Target, coenzyme PQQ synthesis protein D (PqqD) from Shimia, possibly a single domain of it: MKNVGYQNASLCWQAARECSVETNSKGAILTERACGTRHYLNATAAIVYLLCDKCHSTEDIAGFIAEQFSLENLPIDDVQGALDQLQAKGLIQRG

Starting nanobody, numbered sequentially along the chain: EVQLVESGGGLVQAGGSLRLSCVASGITSLSPAMAWYRQPPGNERDWVATIIKRYTMYADSVKGRFTVSRDNAKNTLYLQMNSLEPEDTATYYCWDLKYKIWGQGTLVTVSS

Modelled complex:
């Protein structure tokens, strides 16, 4: 019955460029394969980026982050901010 | 129906090792985003490790001692636990982001 989240593919995000990813406890480093440009992501932005796989909405991503960091409230604003920054850098796009 | 079943828990002495398994059924392939959590007796559930595609992240308390991996052919997520300490005693759960489901848990007890 439920299932509405992933059937709303227009609300999903995906990577816009091919990047290699190096993760660590503080976040990730993305290196664009085409030009070698490096992007430094904090832990929240790294998780947001990695979940931009055509299958997760902003709400799905926020839920995962809330669970991972034991947050009392869904960090929708923080996740949207990270998505906005990643999109502005051309690293993600809407599906 | 999608189900997750953890196994591999048990009693082990400090310094020992265990490998936990989380077998997924009712799907053709594992979700790319899964995680391990643990609930120590009388305490809240704590995050342990996350795997997204091939990328892994660990809580500071287990980094260097625990390794998460998966075998897509067997629809199984693993947690290899080395150098176990009494504070690792907990019920361990796997969690799948796509289906938003938990397994039933497997108890790990580490004696000093």
């Amino acid at each position: 019955m439920k299932n509405v989240g992933y059937q709303n593919a227009s609300l999903c995000w995906q990577a816009a460029r091919e990047c290699s990813v190096e993760t660590n406890s503080k976040g990730a480093i993305l290196t664009e394969r085409a030009c070698g440009t490096r992007h430094y992501l904090n832990a929240t932005a790294a998780i947001v980026y990695l979940l931009c796989d055509k299958c997760h909405s902003t709400e799905d991503i926020a839920g995962f982050i809330a669970e991972q960091f034991s947050l009392e409230n869904l960090p929708i604003d923080d996740v949207q901010g990270a998505l906005d920054q990643l999109q502005a850098k051309g690293l993600i796009q809407r599906g | 129906e999608v189900q997750l079943v953890e196994s591999g828990g048990g009693l082990v002495q400090a310094g020992g090792s265990l490998r936990l398994s989380c077998v997924a059924s009712g799907i053709t392939s594992l979700s790319p985003a899964m995680a391990w959590y643990r609930q120590p007796p009388g305490n809240e559930r704590d995050w342990v490790a996350t795997i997204i595609k091939r990328y892994t992240m660990y809580a500071d308390s287990v980094k260097g001692r625990f390794t998460v991996s998966r075998d897509n052919a067997k629809n199984t997520l693993y947690l290899q636990m080395n150098s176990l300490e009494p504070e690792d005693t907990a019920t361990y759960y796997c969690w799948d982001l796509k289906y938003k489901i938990w397994g039933q848990g497997t108890l790990v007890t580490v004696s000093s």

Nothing here is measured: all structures and outcomes are computed predictions.

## Variant 1

Together, p.Thr50Ile, p.Ile52Val and p.Tyr55Arg in the nanobody's CDR2 are predicted to be harmful relative to the starting design. Neither sequence docks with confidence, so contacts cannot explain the difference. The starting design remains the current lead.

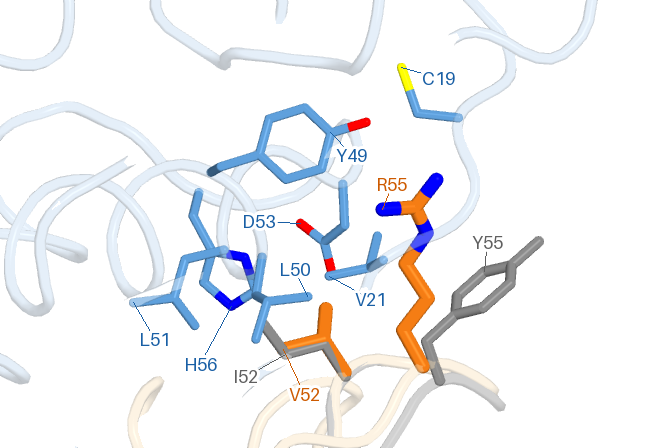
The p.Tyr55Arg and p.Ile52Val edits near target Val21, Leu50 and Leu51, with the old binder laid onto the new pose (old side chains gray, new orange, target residues blue). In every panel, a dashed line is a polar contact in that particular model; the text goes by what most predictions agree on, which may be fewer bonds.

## Variant 2

Combining p.Thr50Val, p.Ile52Asn and p.Tyr55Arg is predicted to diminish binding. This CDR2 set makes position 52 polar and again trades an aromatic ring for a positive charge at 55. The placement stays uncertain, no single edit can be blamed, and none is kept.

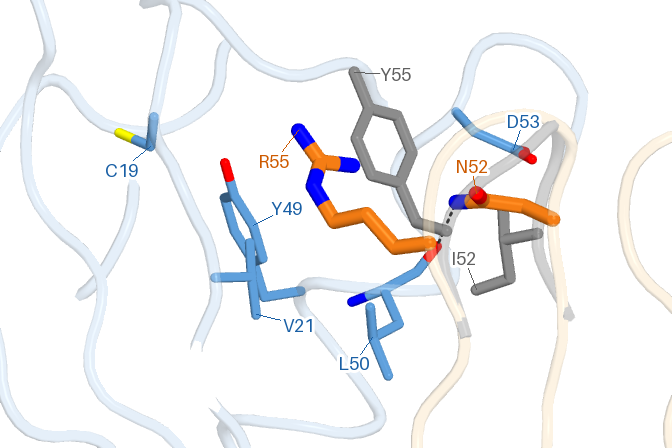
The p.Tyr55Arg and p.Ile52Asn edits near target Val21, Tyr49 and Leu50, with the old binder laid onto the new pose.

## Variant 3

With p.Pro32Ser in CDR1 and p.Leu97Asp and p.Lys98Arg in CDR3, affinity is expected to be greatly enhanced. A credible pose now emerges. Binder Asp97 hydrogen-bonds to target His56 and rests against Phe64, while binder Ser32 grazes target Asp53 and binder Arg98 brushes target Gly5 and Cys55.

A carboxylate can pair with histidine as leucine cannot, which may help anchor the loop, though the credit belongs to the set. This variant becomes the current lead.

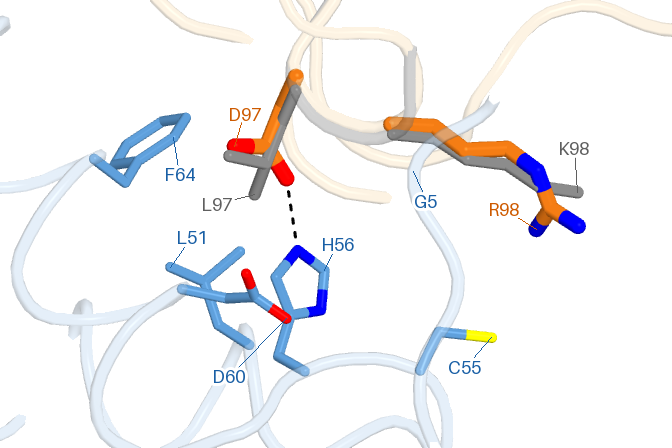
The p.Leu97Asp and p.Lys98Arg edits with target Gly5, Cys55, His56 and Phe64.

## Variant 4

The edits p.Ser32Asn, p.Tyr55Phe and p.Arg98Thr are predicted to be harmless, with no clear benefit. In the binder, Asn32 forms a hydrogen bond to target Asp53, Phe55 keeps target Thr23 and Leu50 but loses Val21, and Thr98 gives up arginine's faint contacts. Small gains and losses may cancel. The current lead stands.

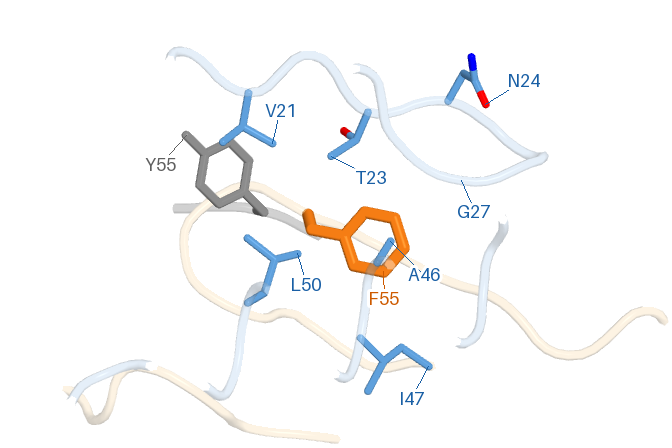
The p.Tyr55Phe edit with target Val21, Thr23 and Leu50.

## Variant 5

In CDR2, p.Met57Ile is predicted to boost binding. Methionine lay against target Ile47 alone, whereas isoleucine also reaches Ala43 and Ala46. A compact, branched side chain plausibly suits this nonpolar patch.

The pose also moves. Binder Arg45 gains a salt bridge to target Glu67, and binder Lys63 meets target Ser25 and hydrogen-bonds to its backbone, while binder Thr50 loses its bond to target Gln68. The edit joins the current lead.

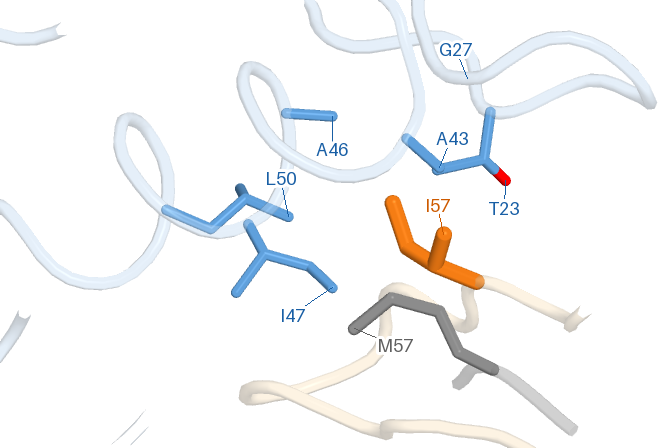
The p.Met57Ile edit with target Ala43, Ala46 and Ile47.

## Variant 6

Introducing p.Ala33Lys, p.Thr56Asn and p.Ile57Pro is expected to reduce affinity sharply. No dependable pose survives. In the current lead, binder Ala33 just reaches target Leu51 and Phe64, binder Thr56 skims target Thr23, and binder Ile57 covers its nonpolar patch. A long charged chain beside hydrophobic residues could be costly, as could proline's constraint on the CDR2 backbone. All three edits are dropped.

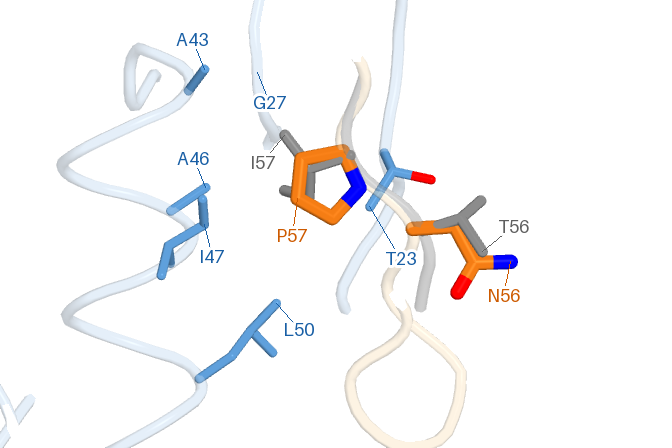
The p.Ile57Pro and p.Thr56Asn edits near target Thr23, Ala46 and Ile47, with the variant laid onto the earlier pose.

## Variant 7

The set p.Thr50Met, p.Thr56Gly and p.Trp95Asn is predicted to be very harmful. The binding position again becomes uncertain. Binder Thr50 had sat against target Phe64, and binder Trp95, in CDR3, against target Glu67. Asparagine lacks tryptophan's broad surface and glycine may loosen CDR2, but these effects cannot be separated. The current lead is unchanged.

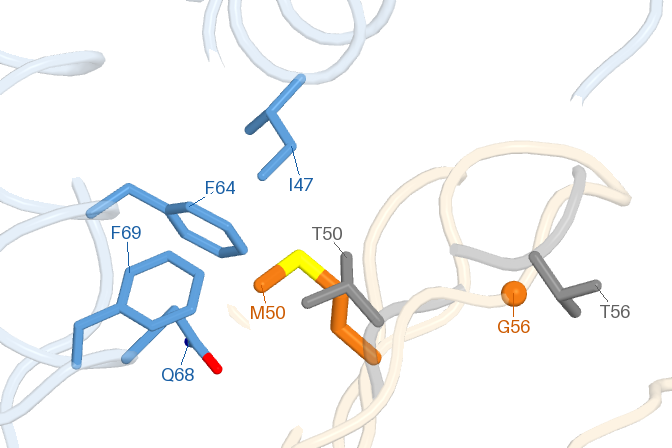
The p.Thr50Met and p.Thr56Gly edits with target Ile47, Phe64 and Gln68.

## Variant 8

On its own, p.Thr50Ser is predicted to diminish binding greatly. Serine still touches target Phe64, but the nanobody shifts. Its framework Tyr37 loses packing and a hydrogen bond with target Gln68, and its Arg45 loses the salt bridge to target Glu67.

New contacts from binder Ile52 to target Phe64 and binder Arg98 to target Cys55 evidently do not compensate. Even one methyl group here seems to influence how the framework sits. Thr50 stays.

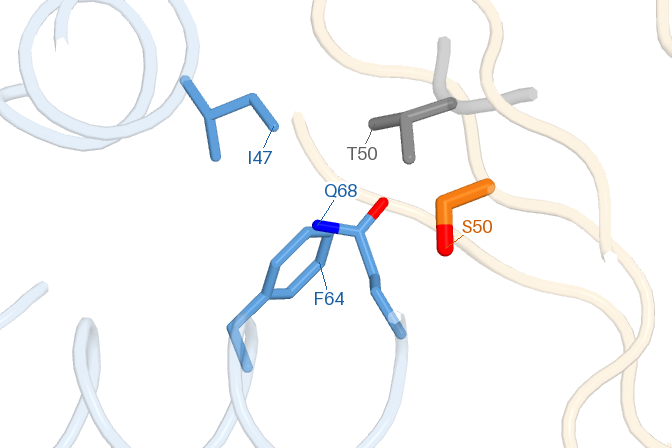
The p.Thr50Ser edit with target Ile47, Phe64 and Gln68.

## Variant 9

The CDR3 edit p.Lys100Arg is expected to enhance affinity. Lysine had no lasting contact, while arginine hydrogen-bonds to the backbone of target Asp60. The charge is the same, so the longer reach and multiple donors of the guanidinium group probably account for the gain. Arg100 is carried into the current lead.

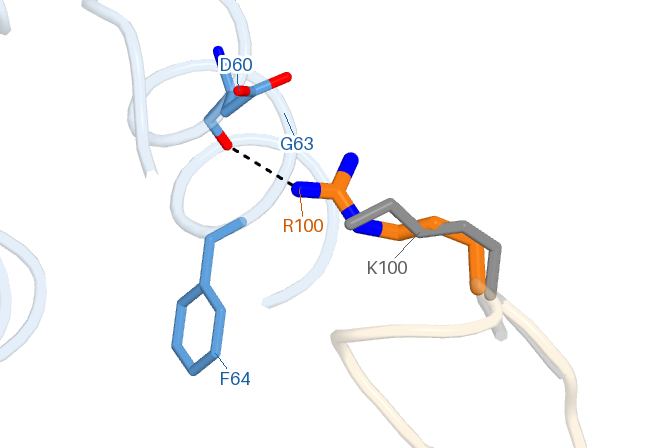
The p.Lys100Arg edit with target Asp60, Gly63 and Phe64.

## Variant 10

A large drop in affinity is expected from p.Thr50Leu. Leucine keeps the contact with target Phe64, and the backbone of binder Thr56 gains a hydrogen bond to target Thr23. However, binder Tyr37 loses its packing against target Glu67 and its bond to the Gln68 backbone, and binder Ile52 leaves target Ile47. With these neighbors, the extra bulk may disturb the surrounding fit. The edit is set aside.

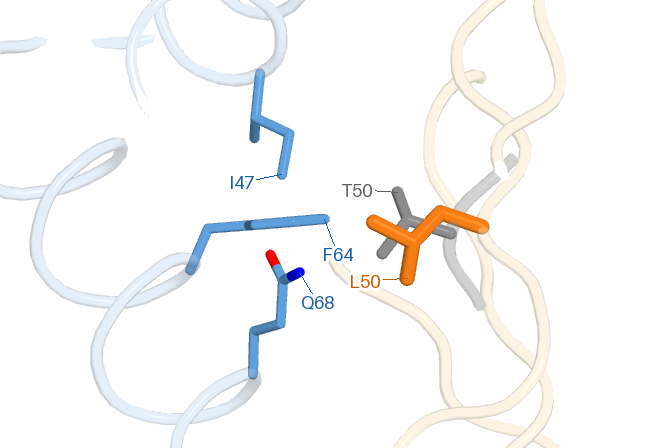
The p.Thr50Leu edit with target Ile47, Phe64 and Gln68.

## Variant 11

The edit p.Arg100His is predicted to be strongly harmful. Histidine settles against target Lys2, and the hydrogen bond to the target's Asp60 backbone disappears. Shorter and mostly uncharged, it seems unable to do arginine's job. The current lead keeps Arg100.

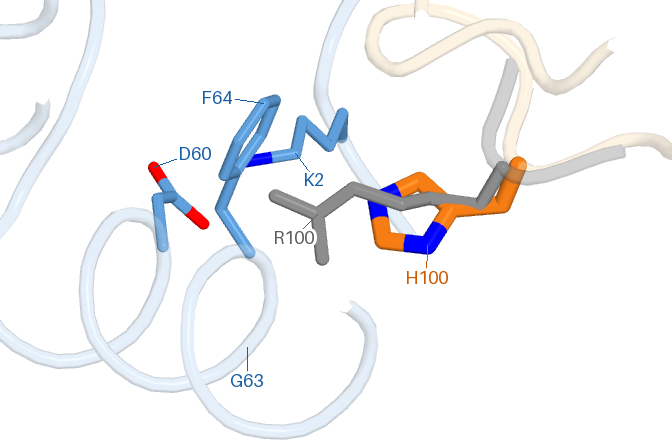
The p.Arg100His edit with target Lys2, Asp60, Gly63 and Phe64.

## Variant 12

In CDR1, p.Ala33Trp is predicted to diminish binding severely. Alanine made only light contact with target Leu51 and Phe64, and with tryptophan the model finds no reliable pose. Since the lysine-containing variant also lost its pose, this site probably has little room, even for a hydrophobic group. Ala33 is retained.

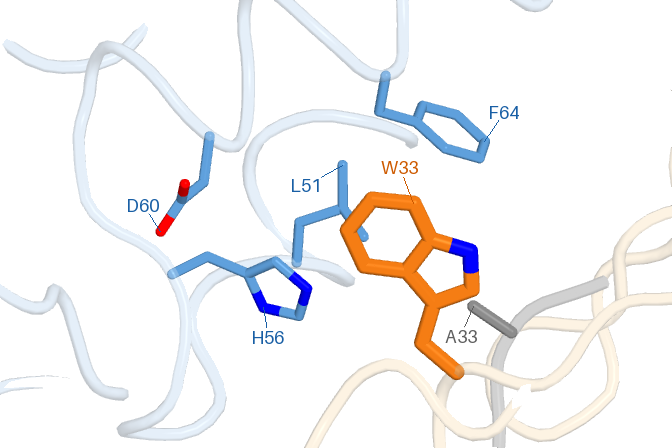
The p.Ala33Trp edit with target Leu51, His56 and Phe64.

## Variant 13

Affinity is expected to stay about the same with p.Ser29Asp. Neither side chain makes a persistent contact from this CDR1 position, so the added charge presumably faces solvent. The edit is not adopted.

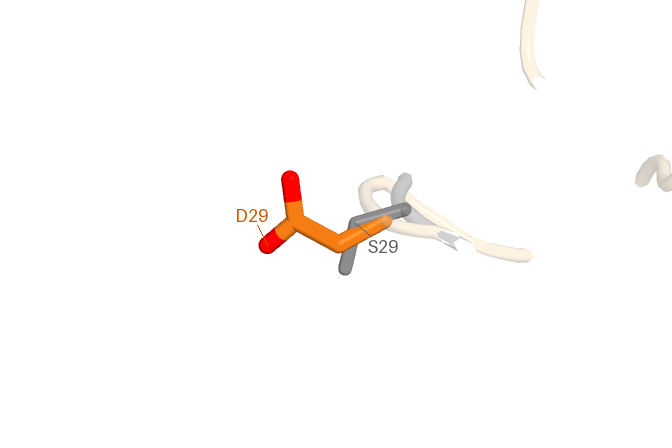
The p.Ser29Asp edit, with no target residue close enough to draw.

## Variant 14

Taken together, p.Lys53Asn, p.Tyr55Asn and p.Ile57Met are expected to reduce affinity greatly. Binder position 53 stays out of contact. Binder Asn55 still meets target Val21, Thr23 and Leu50, though a small amide probably covers them less well than a ring. Binder Met57 keeps target Ile47 but loses Ala43 and Ala46.

Elsewhere, binder Ile52 parts from target Ile47, binder Trp95 from target Glu67, and binder Lys63 loses its bond to target Ser25. New polar links, including a salt bridge from binder Arg100 to target Asp60, apparently cannot offset this. The current lead holds.

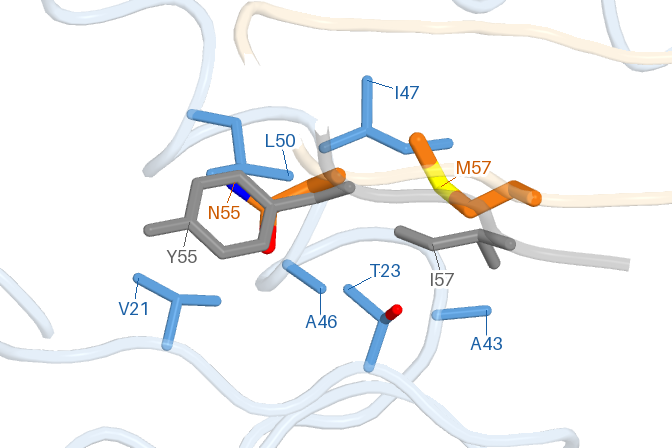
The p.Tyr55Asn and p.Ile57Met edits with target Val21, Thr23, Ile47 and Leu50.

## Variant 15

By itself, p.Asp97Ser is predicted to be highly harmful. Serine preserves both the hydrogen bond to target His56 and the contact with Phe64, so local contacts do not explain the loss, although the missing negative charge may matter. Farther away, binder Ile52 and Ile57 both leave target Ile47, while new hydrogen bonds form to target Asp53, Glu67 and Gln68. Asp97 remains.

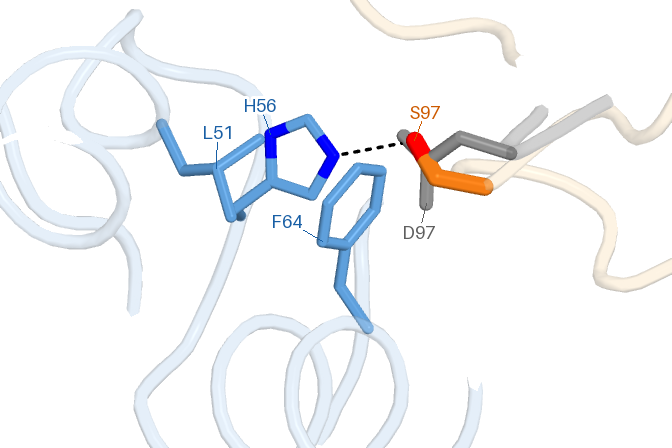
The p.Asp97Ser edit with target Leu51, His56 and Phe64.

## Variant 16

The combination p.Thr50Leu, p.Lys53Asn and p.Thr56Tyr is predicted to be helpful. Binder Leu50 lies against target Phe64 and Gln68, binder Asn53 hydrogen-bonds to target Asp53, and binder Tyr56 makes no stable contact. Binder Tyr37 gains a bond to the target's Glu67 backbone, and binder Ile52 reaches target Phe64. Binder Ile57 leaves target Ile47 and meets Asn24, while binder Lys63 releases target Ser25.

Leu50 alone was predicted to be very harmful, and Asn53 found no partner in variant 14, so the benefit seems to depend on the combination. All three edits enter the current lead.

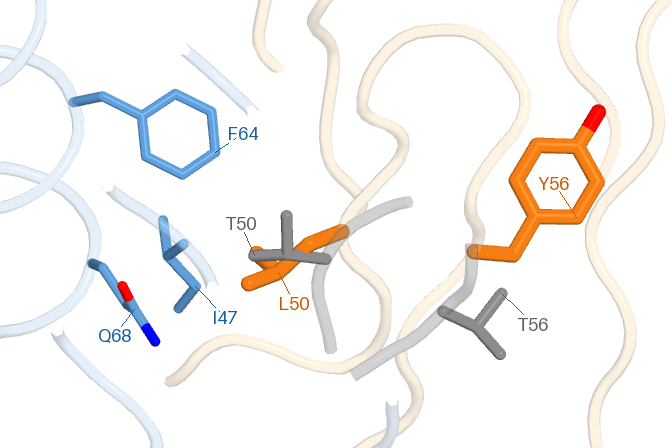
The p.Thr50Leu and p.Thr56Tyr edits with target Ile47, Phe64 and Gln68.

## What the predictions favor

The best design overall is variant 16, which has a confidently modelled interface and is predicted to bind far better than the start. It carries p.Pro32Ser, p.Thr50Leu, p.Lys53Asn, p.Thr56Tyr, p.Met57Ile, p.Leu97Asp, p.Lys98Arg and p.Lys100Arg.

Its sequence: EVQLVESGGGLVQAGGSLRLSCVASGITSLSSAMAWYRQPPGNERDWVALIINRYYIYADSVKGRFTVSRDNAKNTLYLQMNSLEPEDTATYYCWDDRYRIWGQGTLVTVSS

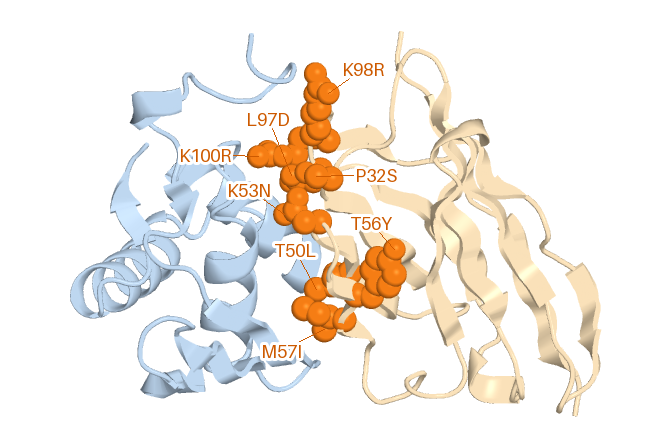
The whole final complex, with the target pale blue, the binder pale orange and side chains that differ from the start as orange spheres.

The predictions favor close packing around target Phe64, supplied by binder Ala33, Leu50, Ile52, Trp95 and Asp97. Position 33 should stay small, and position 50 needs to be chosen together with its CDR2 neighbors. Binder Ile52 also covers target Ile47, Leu50 and Leu51. An aromatic ring at binder 55 appears to suit target Val21, Thr23 and Leu50. Isoleucine is preferred to methionine at binder 57, which ends up along target Thr23 to Ser25.

Around this core, the model favors specific polar partners: binder Asp97 for target His56 and Tyr6, binder Arg100 for the target's Asp60 backbone and, in the final combination, binder Asn53 for target Asp53. The framework takes part too, with its Tyr37, Arg45, Trp47 and Trp102 engaging target Glu67 or Gln68, and its Asp60 pairing with target Ser25 and Lys26.

The predictions argue against bulk at binder 33, serine at 50 or 97, histidine at 100, and leucine at 50 without accompanying edits. They also discourage trading the packing of binder Ile52, or the hold of binder Tyr37 on target Gln68, for extra hydrogen bonds elsewhere.